# A two-helix minibinder on the helical face of FliJ

The surface we are looking at belongs to the flagellar protein FliJ from Alphaproteobacteria. It runs from the N terminus along a helix where leucines, an isoleucine and a phenylalanine lie among charged side chains, and takes in a short stretch of a later helix. A 64-residue minibinder covered it with two helices of its own.

Here is the target: MKNIDLLIELNKSILEEKRRELGLFLNEETSLENQIVFLDNDLIKEQNFSKLNIESIFYYDNYARSVSLKRRDLEQKLSQIRQIIFKSRELVNEAYLELRKFEITKENADKKEKIEISRQEQVRLDDISINMFLRNANGH

And here is the starting binder: MFKEIFEELIKEPERRIKELQKRLEKVIEDDGGEDDDEKEELIELIEELIEFFERRAKEAFEEI

Computed backbone of the complex, before any changes:
């Protein structure tokens, strides 16, 4: 069973690496989401300041257009990272199932060995009982 | 596009390759430990892990 233990170690390493990769993509998704929230909040603050004078209104219009373009860029990046996350989750699931395949194979082999050891012990116990019977029969 | 993330992705495979190469050297040097079939199986699996991490590093570099 040492070969199966090595396959388990191999597949654990593969799964752990794919989970690490997914974690980096999830962190980027959160970063992009936070950037959108911060951008939206800044726009609200600038809108409130634009009510103070006419020059502020012209500045706000230019700023709001700039924000719209940046927000679109962030949303495109967010869509891209979510596609990568979806694929990465599939790869993690595939790696997990591959690991489980080898773990179940090992569990079944260990169970079969335990049953065989129990059968061998029963044969030994039966031999003891037969020998005790034969001794008693000879003794009367 | 996501250059910084893929640059970060390369670091762990490179680290694991170095560790696996050291482990491979120790397995090759251990003449008194295991039978030859088990030693060869371990060498093959370590080499498979090295190849996996080399592929991961190459793939991440290509995304940069």
């Amino acid at each position: 069973m040492k070969n199966i233990d090595l396959l388990i170690e191999l597949n654990k390493s593969i799964l752990e690496e794919k989970r690490r990769e997914l974690g980096l993509f999830l962190n980027e998704e959160t970063s992009l989401e936070n950037q959108i929230v911060f951008l939206d909040n800044d726009l609200i603050k600038e809108q409130n300041f634009s009510k103070l004078n006419i020059e502020s209104i012209f500045y706000y219009d230019n700023y709001a257009r700039s924000v719209s373009l940046k927000r679109r860029d962030l949303e495109q990046k967010l869509s891209q990272i979510r596609q990568i996350i979806f694929k990465s989750r599939e790869l993690v699931n595939e790696a997990y199932l591959e690991l489980r395949k080898f773990e179940i194979t090992k569990e079944n082999a260990d169970k079969k060995e335990k049953i065989e050891i129990s059968r061998q012990e029963q044969v030994r116990l039966d031999d003891i009982s037969i020998n005790m019977f034969l001794r008693n029969a000879n003794g009367h | 596009m996501f250059k910084e993330i893929f640059e970060e992705l390369i670091k762990e495979p490179e680290r694991r390759i170095k560790e696996l190469q050291k482990r491979l050297e120790k397995v090759i040097e251990d003449d008194g430990g295991e039978d030859d079939d088990e030693k060869e199986e371990l060498i093959e699996l370590i080499e498979e892990l090295i190849e996996f991490f080399e592929r991961r590093a190459k793939e991440a570099f290509e995304e940069i």

Every structure and binding effect you will meet here was computed, and none was measured. Each candidate carried one substitution in the binder and was compared with its parent, the best design up to that point.

## Around the target's Glu21, Leu10 and Phe25

Where p.Arg56Thr was made, predicted affinity fell steeply. Arg56, on the binder's second helix, had formed a salt bridge with the target's Glu21. Threonine is short and neutral, so it presumably could not replace that pairing, and the binder no longer had a reliable placement.

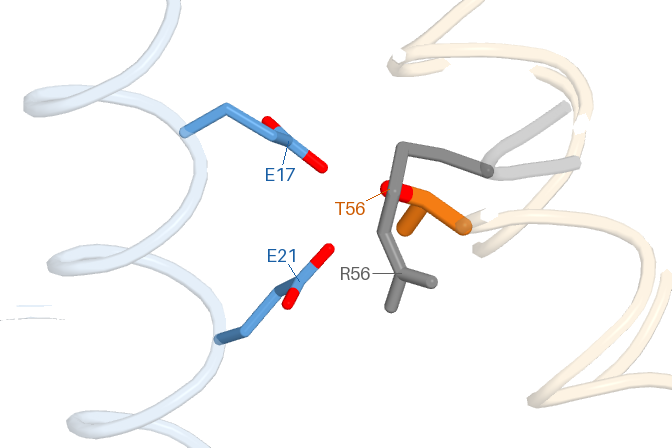
p.Arg56Thr overlaid on the parent's pose near target Glu17 and Glu21, with the old side chain gray, the new one orange and the target's residues blue. In every panel, a dashed line is a polar contact in that particular model; the discussion ignores those that don't recur across predictions.

Incorporating p.Leu49Phe sharply reduced predicted affinity. Leu49, also on the second helix, had rested against the target's Leu10, and with phenylalanine the pose became uncertain. Both side chains are hydrophobic, so I suspect the trouble was the size and rigidity of the ring.

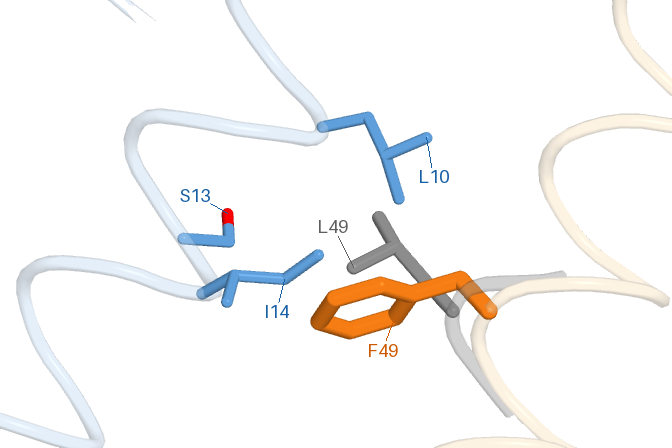
p.Leu49Phe overlaid on the parent's pose, with target Leu10, Ser13 and Ile14.

Against the parent, p.Ile5Arg came out far worse in predicted binding. Ile5, on the binder's first helix, had packed against the target's Phe25 and Glu28. You might expect arginine to pair with that glutamate, but no convincing complex emerged. Losing compact nonpolar packing beside Phe25 may have cost more than a charge could repay.

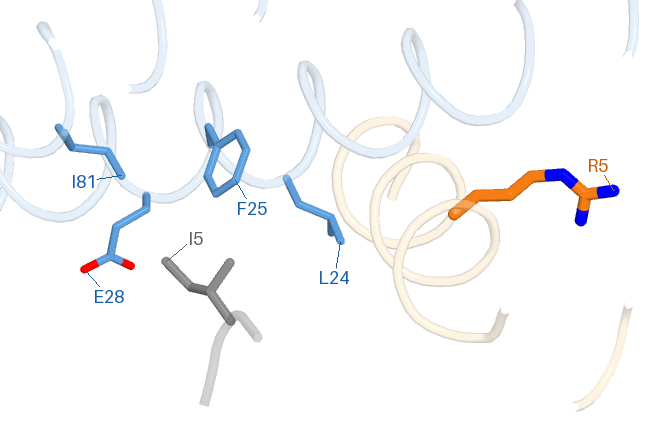
p.Ile5Arg overlaid on the parent's pose, with target Leu24, Phe25, Glu28 and Ile81.

For the binder carrying p.Leu49Trp, predicted association was strongly disfavored. Tryptophan is bulkier still than phenylalanine, and again leucine's contact with the target's Leu10 gave way to an unresolved pose. Together, the two candidates suggested little room for an aromatic ring here.

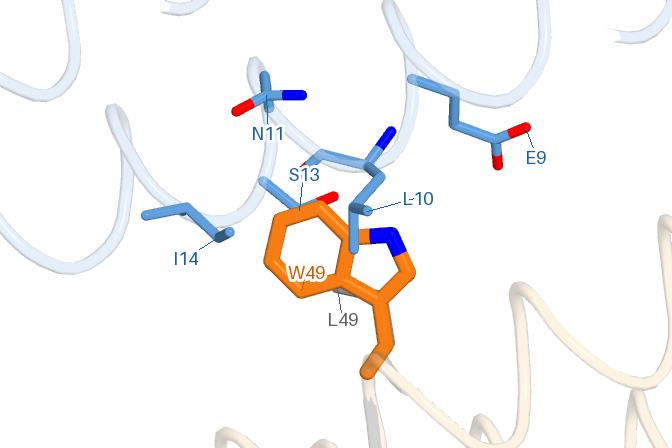
p.Leu49Trp overlaid on the parent's pose, with target Leu10, Ser13 and Ile14 among the residues shown.

## Along the binder's first helix

The modelled interaction between the target and the p.Phe6Tyr variant benefited. Phe6 had leaned on the target's Phe25, and Tyr6 did the same. Tyrosine keeps the ring and adds a hydroxyl, which might suit a partly exposed position, although the contacts themselves did not explain the gain. This candidate became the parent.

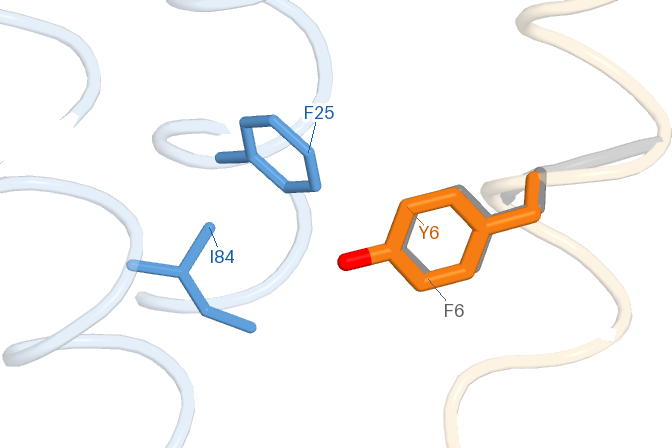
p.Phe6Tyr beside target Phe25 and Ile84.

With p.Glu12Ser in place, predicted affinity dropped a long way. The binder's Glu12 had lain against the target's Arg20, and the serine variant could not be placed with confidence. Serine probably offered too little reach, and it also removed a negative charge from beside a positive one.

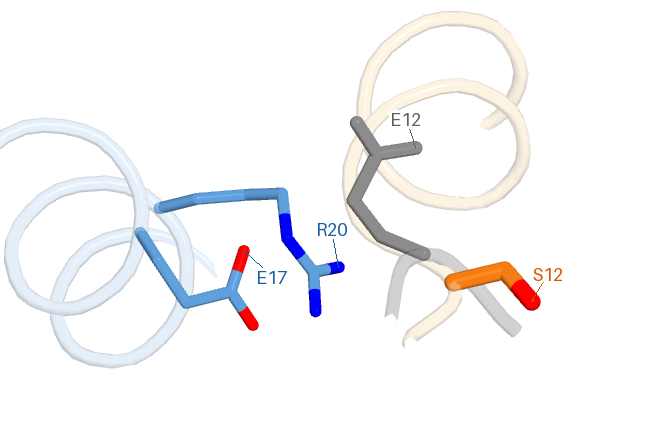
p.Glu12Ser overlaid on the parent's pose, with target Glu17 and Arg20.

Introducing p.Arg16Glu cut predicted affinity heavily. The binder's Arg16 had only grazed the target's Ser13, yet reversing its charge left the docking uncertain. So slight a contact cannot account for that. Repulsion from the target's Glu9 and Glu17 is one possibility, and a disturbance within the already acidic binder is another.

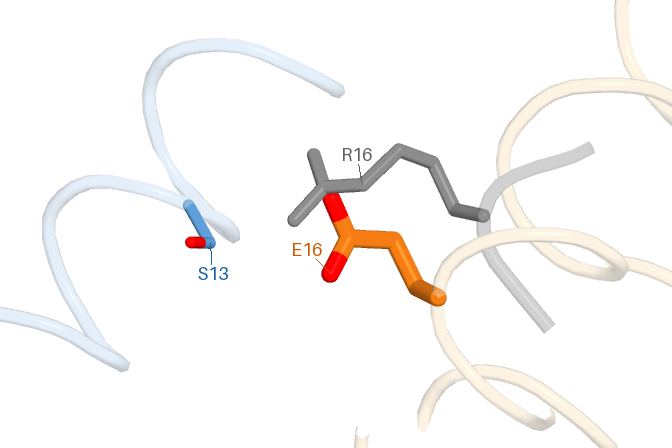
p.Arg16Glu beside target Ser13.

Next to the parent, p.Leu9Ile was predicted to bind far worse. The binder's Leu9 had nestled among the target's Glu21, Leu24 and Phe25, with a backbone hydrogen bond to Arg20. The isoleucine variant had no dependable pose. These two residues are isomers, but isoleucine branches closer to the backbone, so shape seems to have mattered.

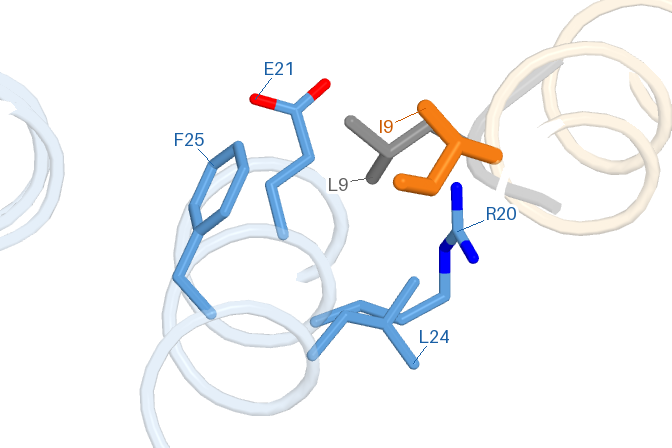
p.Leu9Ile overlaid on the parent's pose, with target Arg20, Glu21, Leu24 and Phe25.

With p.Met1Leu, computed association was much less favorable than the parent's. Met1, in the loop just ahead of the first helix, had brushed the target's Gln80, and leucine touched it just as lightly. The contacts offered no explanation for the loss.

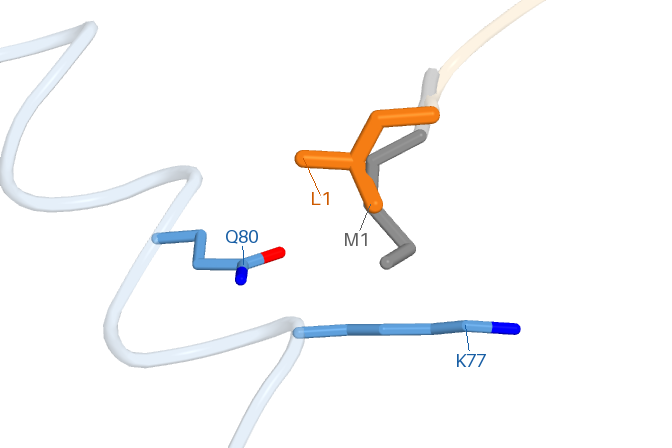
p.Met1Leu beside target Lys77 and Gln80.

## The charged and polar contacts

The predicted strength of the interaction was essentially unaffected by p.Phe53Lys. Phe53, on the binder's second helix, had packed against the target's Glu17. Lysine formed salt bridges with both Glu17 and Glu21, but it also came close to the target's like-charged Lys18, and the binder took up a different pose. The new attractions may have been offset by that repulsion and the lost ring packing. The parent kept its phenylalanine.

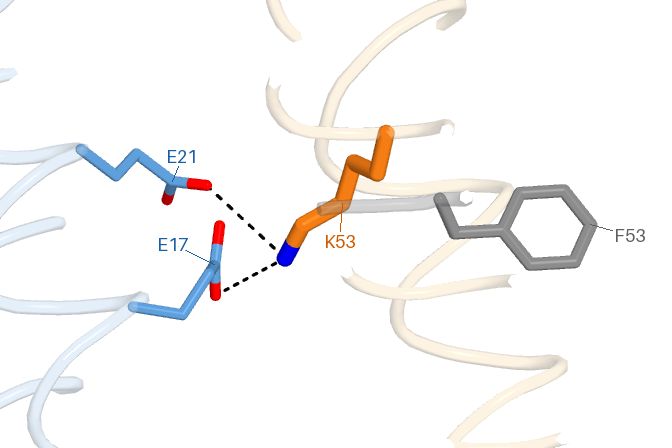
p.Phe53Lys with the parent overlaid on the new pose, near target Glu17 and Glu21.

Where p.Glu41Arg was made, predicted affinity plunged. Glu41, early in the binder's second helix, had sat against the target's Asn3, and with arginine no trustworthy arrangement appeared. A long positive side chain may have been unwelcome so near the target's Lys2.

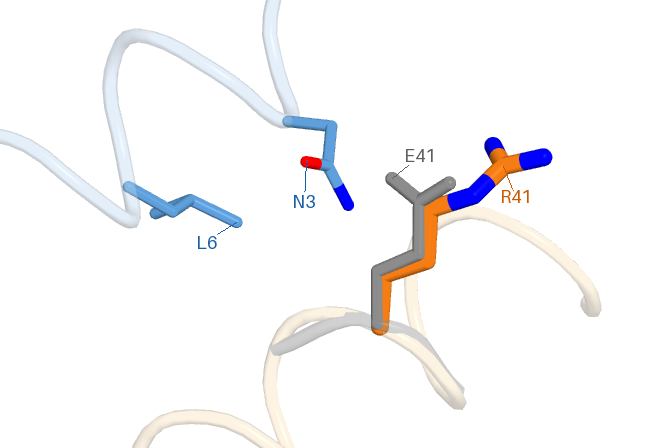
p.Glu41Arg overlaid on the parent's pose, with target Asn3 and Leu6.

Incorporating p.Glu8Lys greatly weakened predicted binding. Glu8, on the first helix, had packed against the target's Leu24, whereas the lysine variant's position on the target was unclear. Lysine has methylene groups that could pack in the same way, so the reversed charge is my likelier suspect, though no lost salt bridge pointed to it.

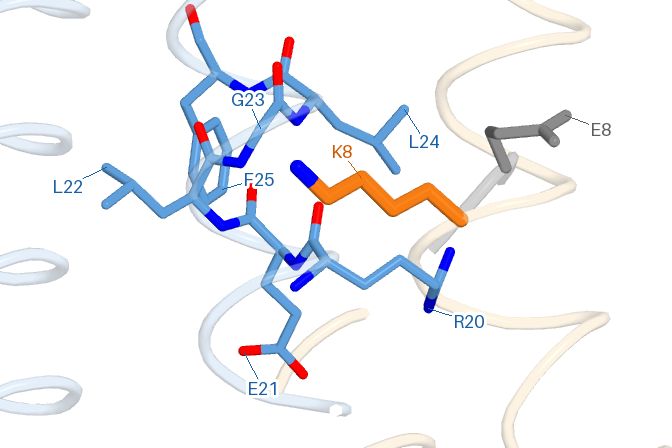
p.Glu8Lys overlaid on the parent's pose, with target Arg20 through Phe25.

Set against the parent, p.Arg56Met was far worse in the predictions. Methionine packed against the target's Glu17, but the salt bridge to Glu21 was gone. A short neutral residue and a long one had now both fared badly here, which suggested that arginine's charged tip was what counted.

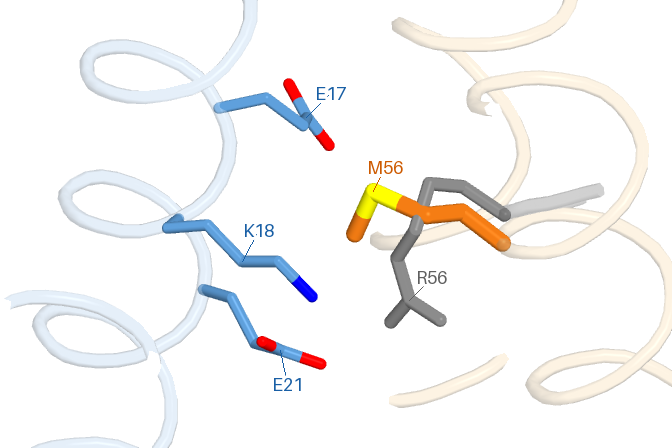
p.Arg56Met beside target Glu17, Lys18 and Glu21.

For the binder carrying p.Glu12Asp, modelled association was heavily disfavored. Aspartate kept the charge of Glu12 but was one methylene shorter, and the contact with the target's Arg20 gave way to an uncertain pose. Taken with serine, this suggested that length mattered and charge alone was insufficient. Both replacements also form helices less readily than glutamate.

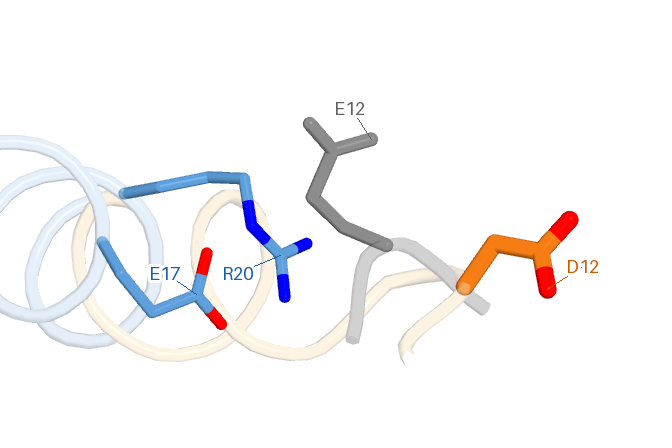
p.Glu12Asp overlaid on the parent's pose, with target Glu17 and Arg20.

## The binder's N terminus and nonpolar contacts

The predicted interaction between the target and the p.Leu9Thr variant suffered badly. Leucine had fitted against the target's Glu21, Leu24 and Phe25, but threonine yielded no credible docking. It is smaller and more polar, and it shares isoleucine's early branch, so both results were consistent with a site shaped for leucine.

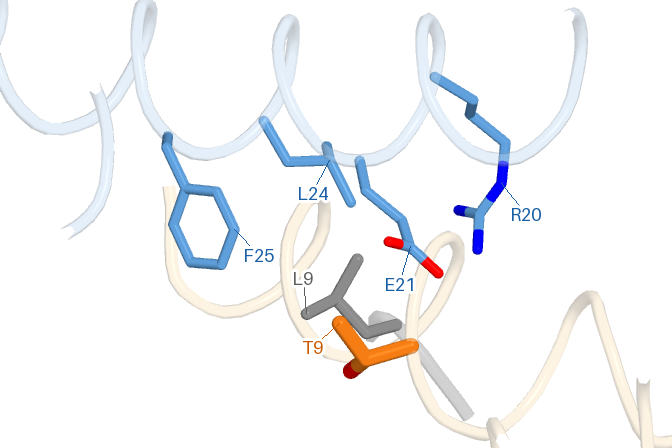
p.Leu9Thr overlaid on the parent's pose, with target Arg20, Glu21, Leu24 and Phe25.

With p.Met1Pro, predicted affinity declined steeply. Methionine's faint touch on the target's Gln80 disappeared, and proline found no lasting partner. Since leucine had kept that touch and also done poorly, its loss was hardly an explanation, and the preference for methionine remained unaccounted for.

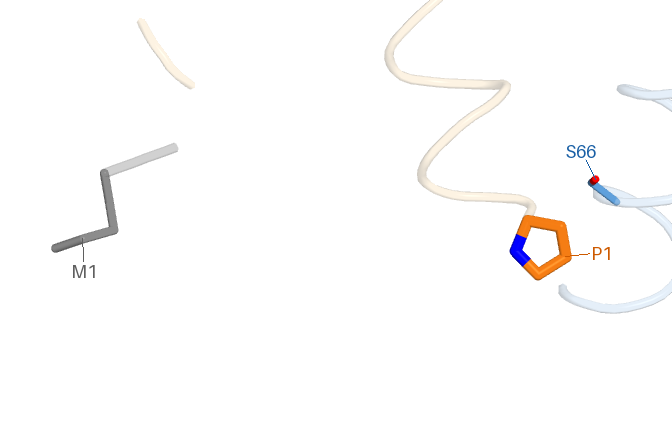
p.Met1Pro with the parent overlaid on the new pose, near target Ser66.

Introducing p.Phe2Val reduced predicted affinity by a wide margin. The binder's Phe2 had spanned two target helices, touching Glu28 on one and Lys77, Gln80, Ile81 and Ile84 on the other. Valine was probably too small to bridge them, and the binding pose was left in doubt.

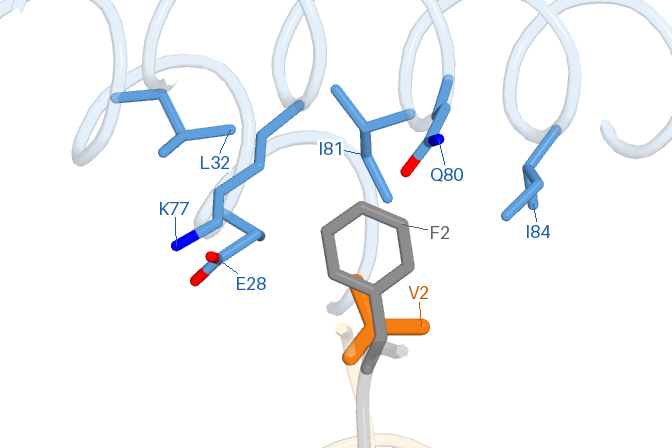
p.Phe2Val beside target Glu28, Leu32, Lys77, Gln80, Ile81 and Ile84.

Compared with the parent, p.Leu45Ile came out better in predicted binding. Leu45, on the binder's second helix, had packed against the target's Leu6 and Leu10, and isoleucine kept both partners. Its branching may have fitted them more snugly, though the contacts did not show why. Notice that the same exchange had been costly at position 9. This substitution was carried forward.

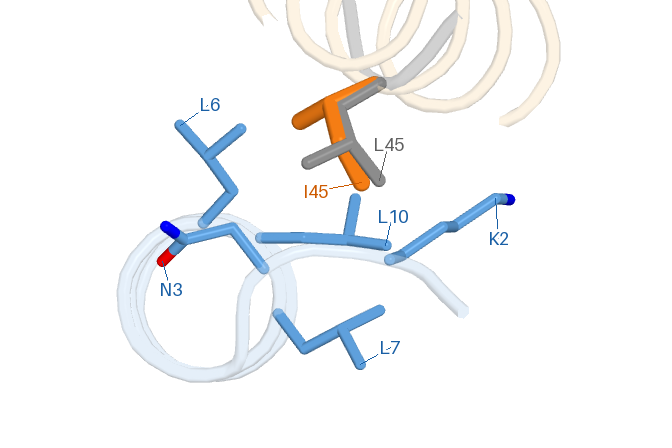
p.Leu45Ile beside target Lys2, Asn3, Leu6, Leu7 and Leu10.

## The whole interface

The best design combined p.Phe6Tyr and p.Leu45Ile. It was predicted to bind far better than the starting binder, and its interface was modelled with confidence.

Here is its sequence: MFKEIYEELIKEPERRIKELQKRLEKVIEDDGGEDDDEKEELIEIIEELIEFFERRAKEAFEEI

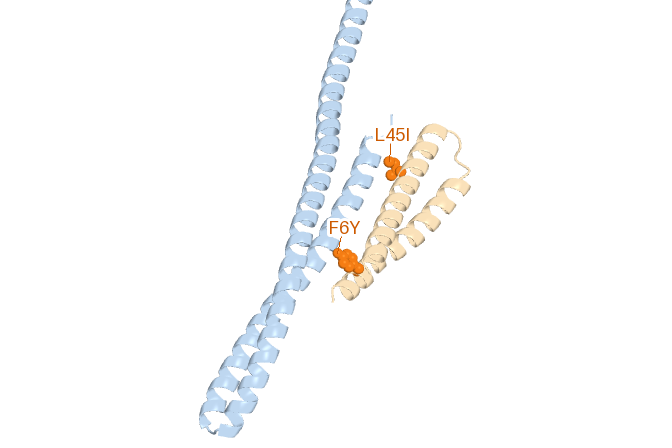
The final complex, with the target pale blue, the binder pale orange and the side chains that differ from the start as orange spheres.

Some unchanged residues had different contacts in this complex. The binder's Glu48 had replaced Glu38 as the salt-bridge partner of the target's Lys2, and its Glu41 hydrogen-bonded to the backbone of the target's Asn3. The binder's Pro13 also packed against the target's Glu17.

So what did this target want? On the binder's first helix, the predictions favored a large ring at position 2 to span two target helices. Around the target's Phe25, they favored isoleucine at 5, tyrosine at 6 and leucine at 9. On the second helix, they favored isoleucine at 45 and leucine at 49, both against the target's Leu10.

Among the charged residues, the predictions favored arginine at 56 for the target's Glu21 and a full-length glutamate at 12 beside the target's Arg20. Position 53 accepted either phenylalanine or lysine, though in different poses.

They argued against aromatic bulk at 49, early branching at 9, shorter side chains at 2 and 12, arginine at 5, a neutral residue at 56, and charge reversals at 8, 16 and 41. For reasons the contacts left open, they also favored keeping Met1.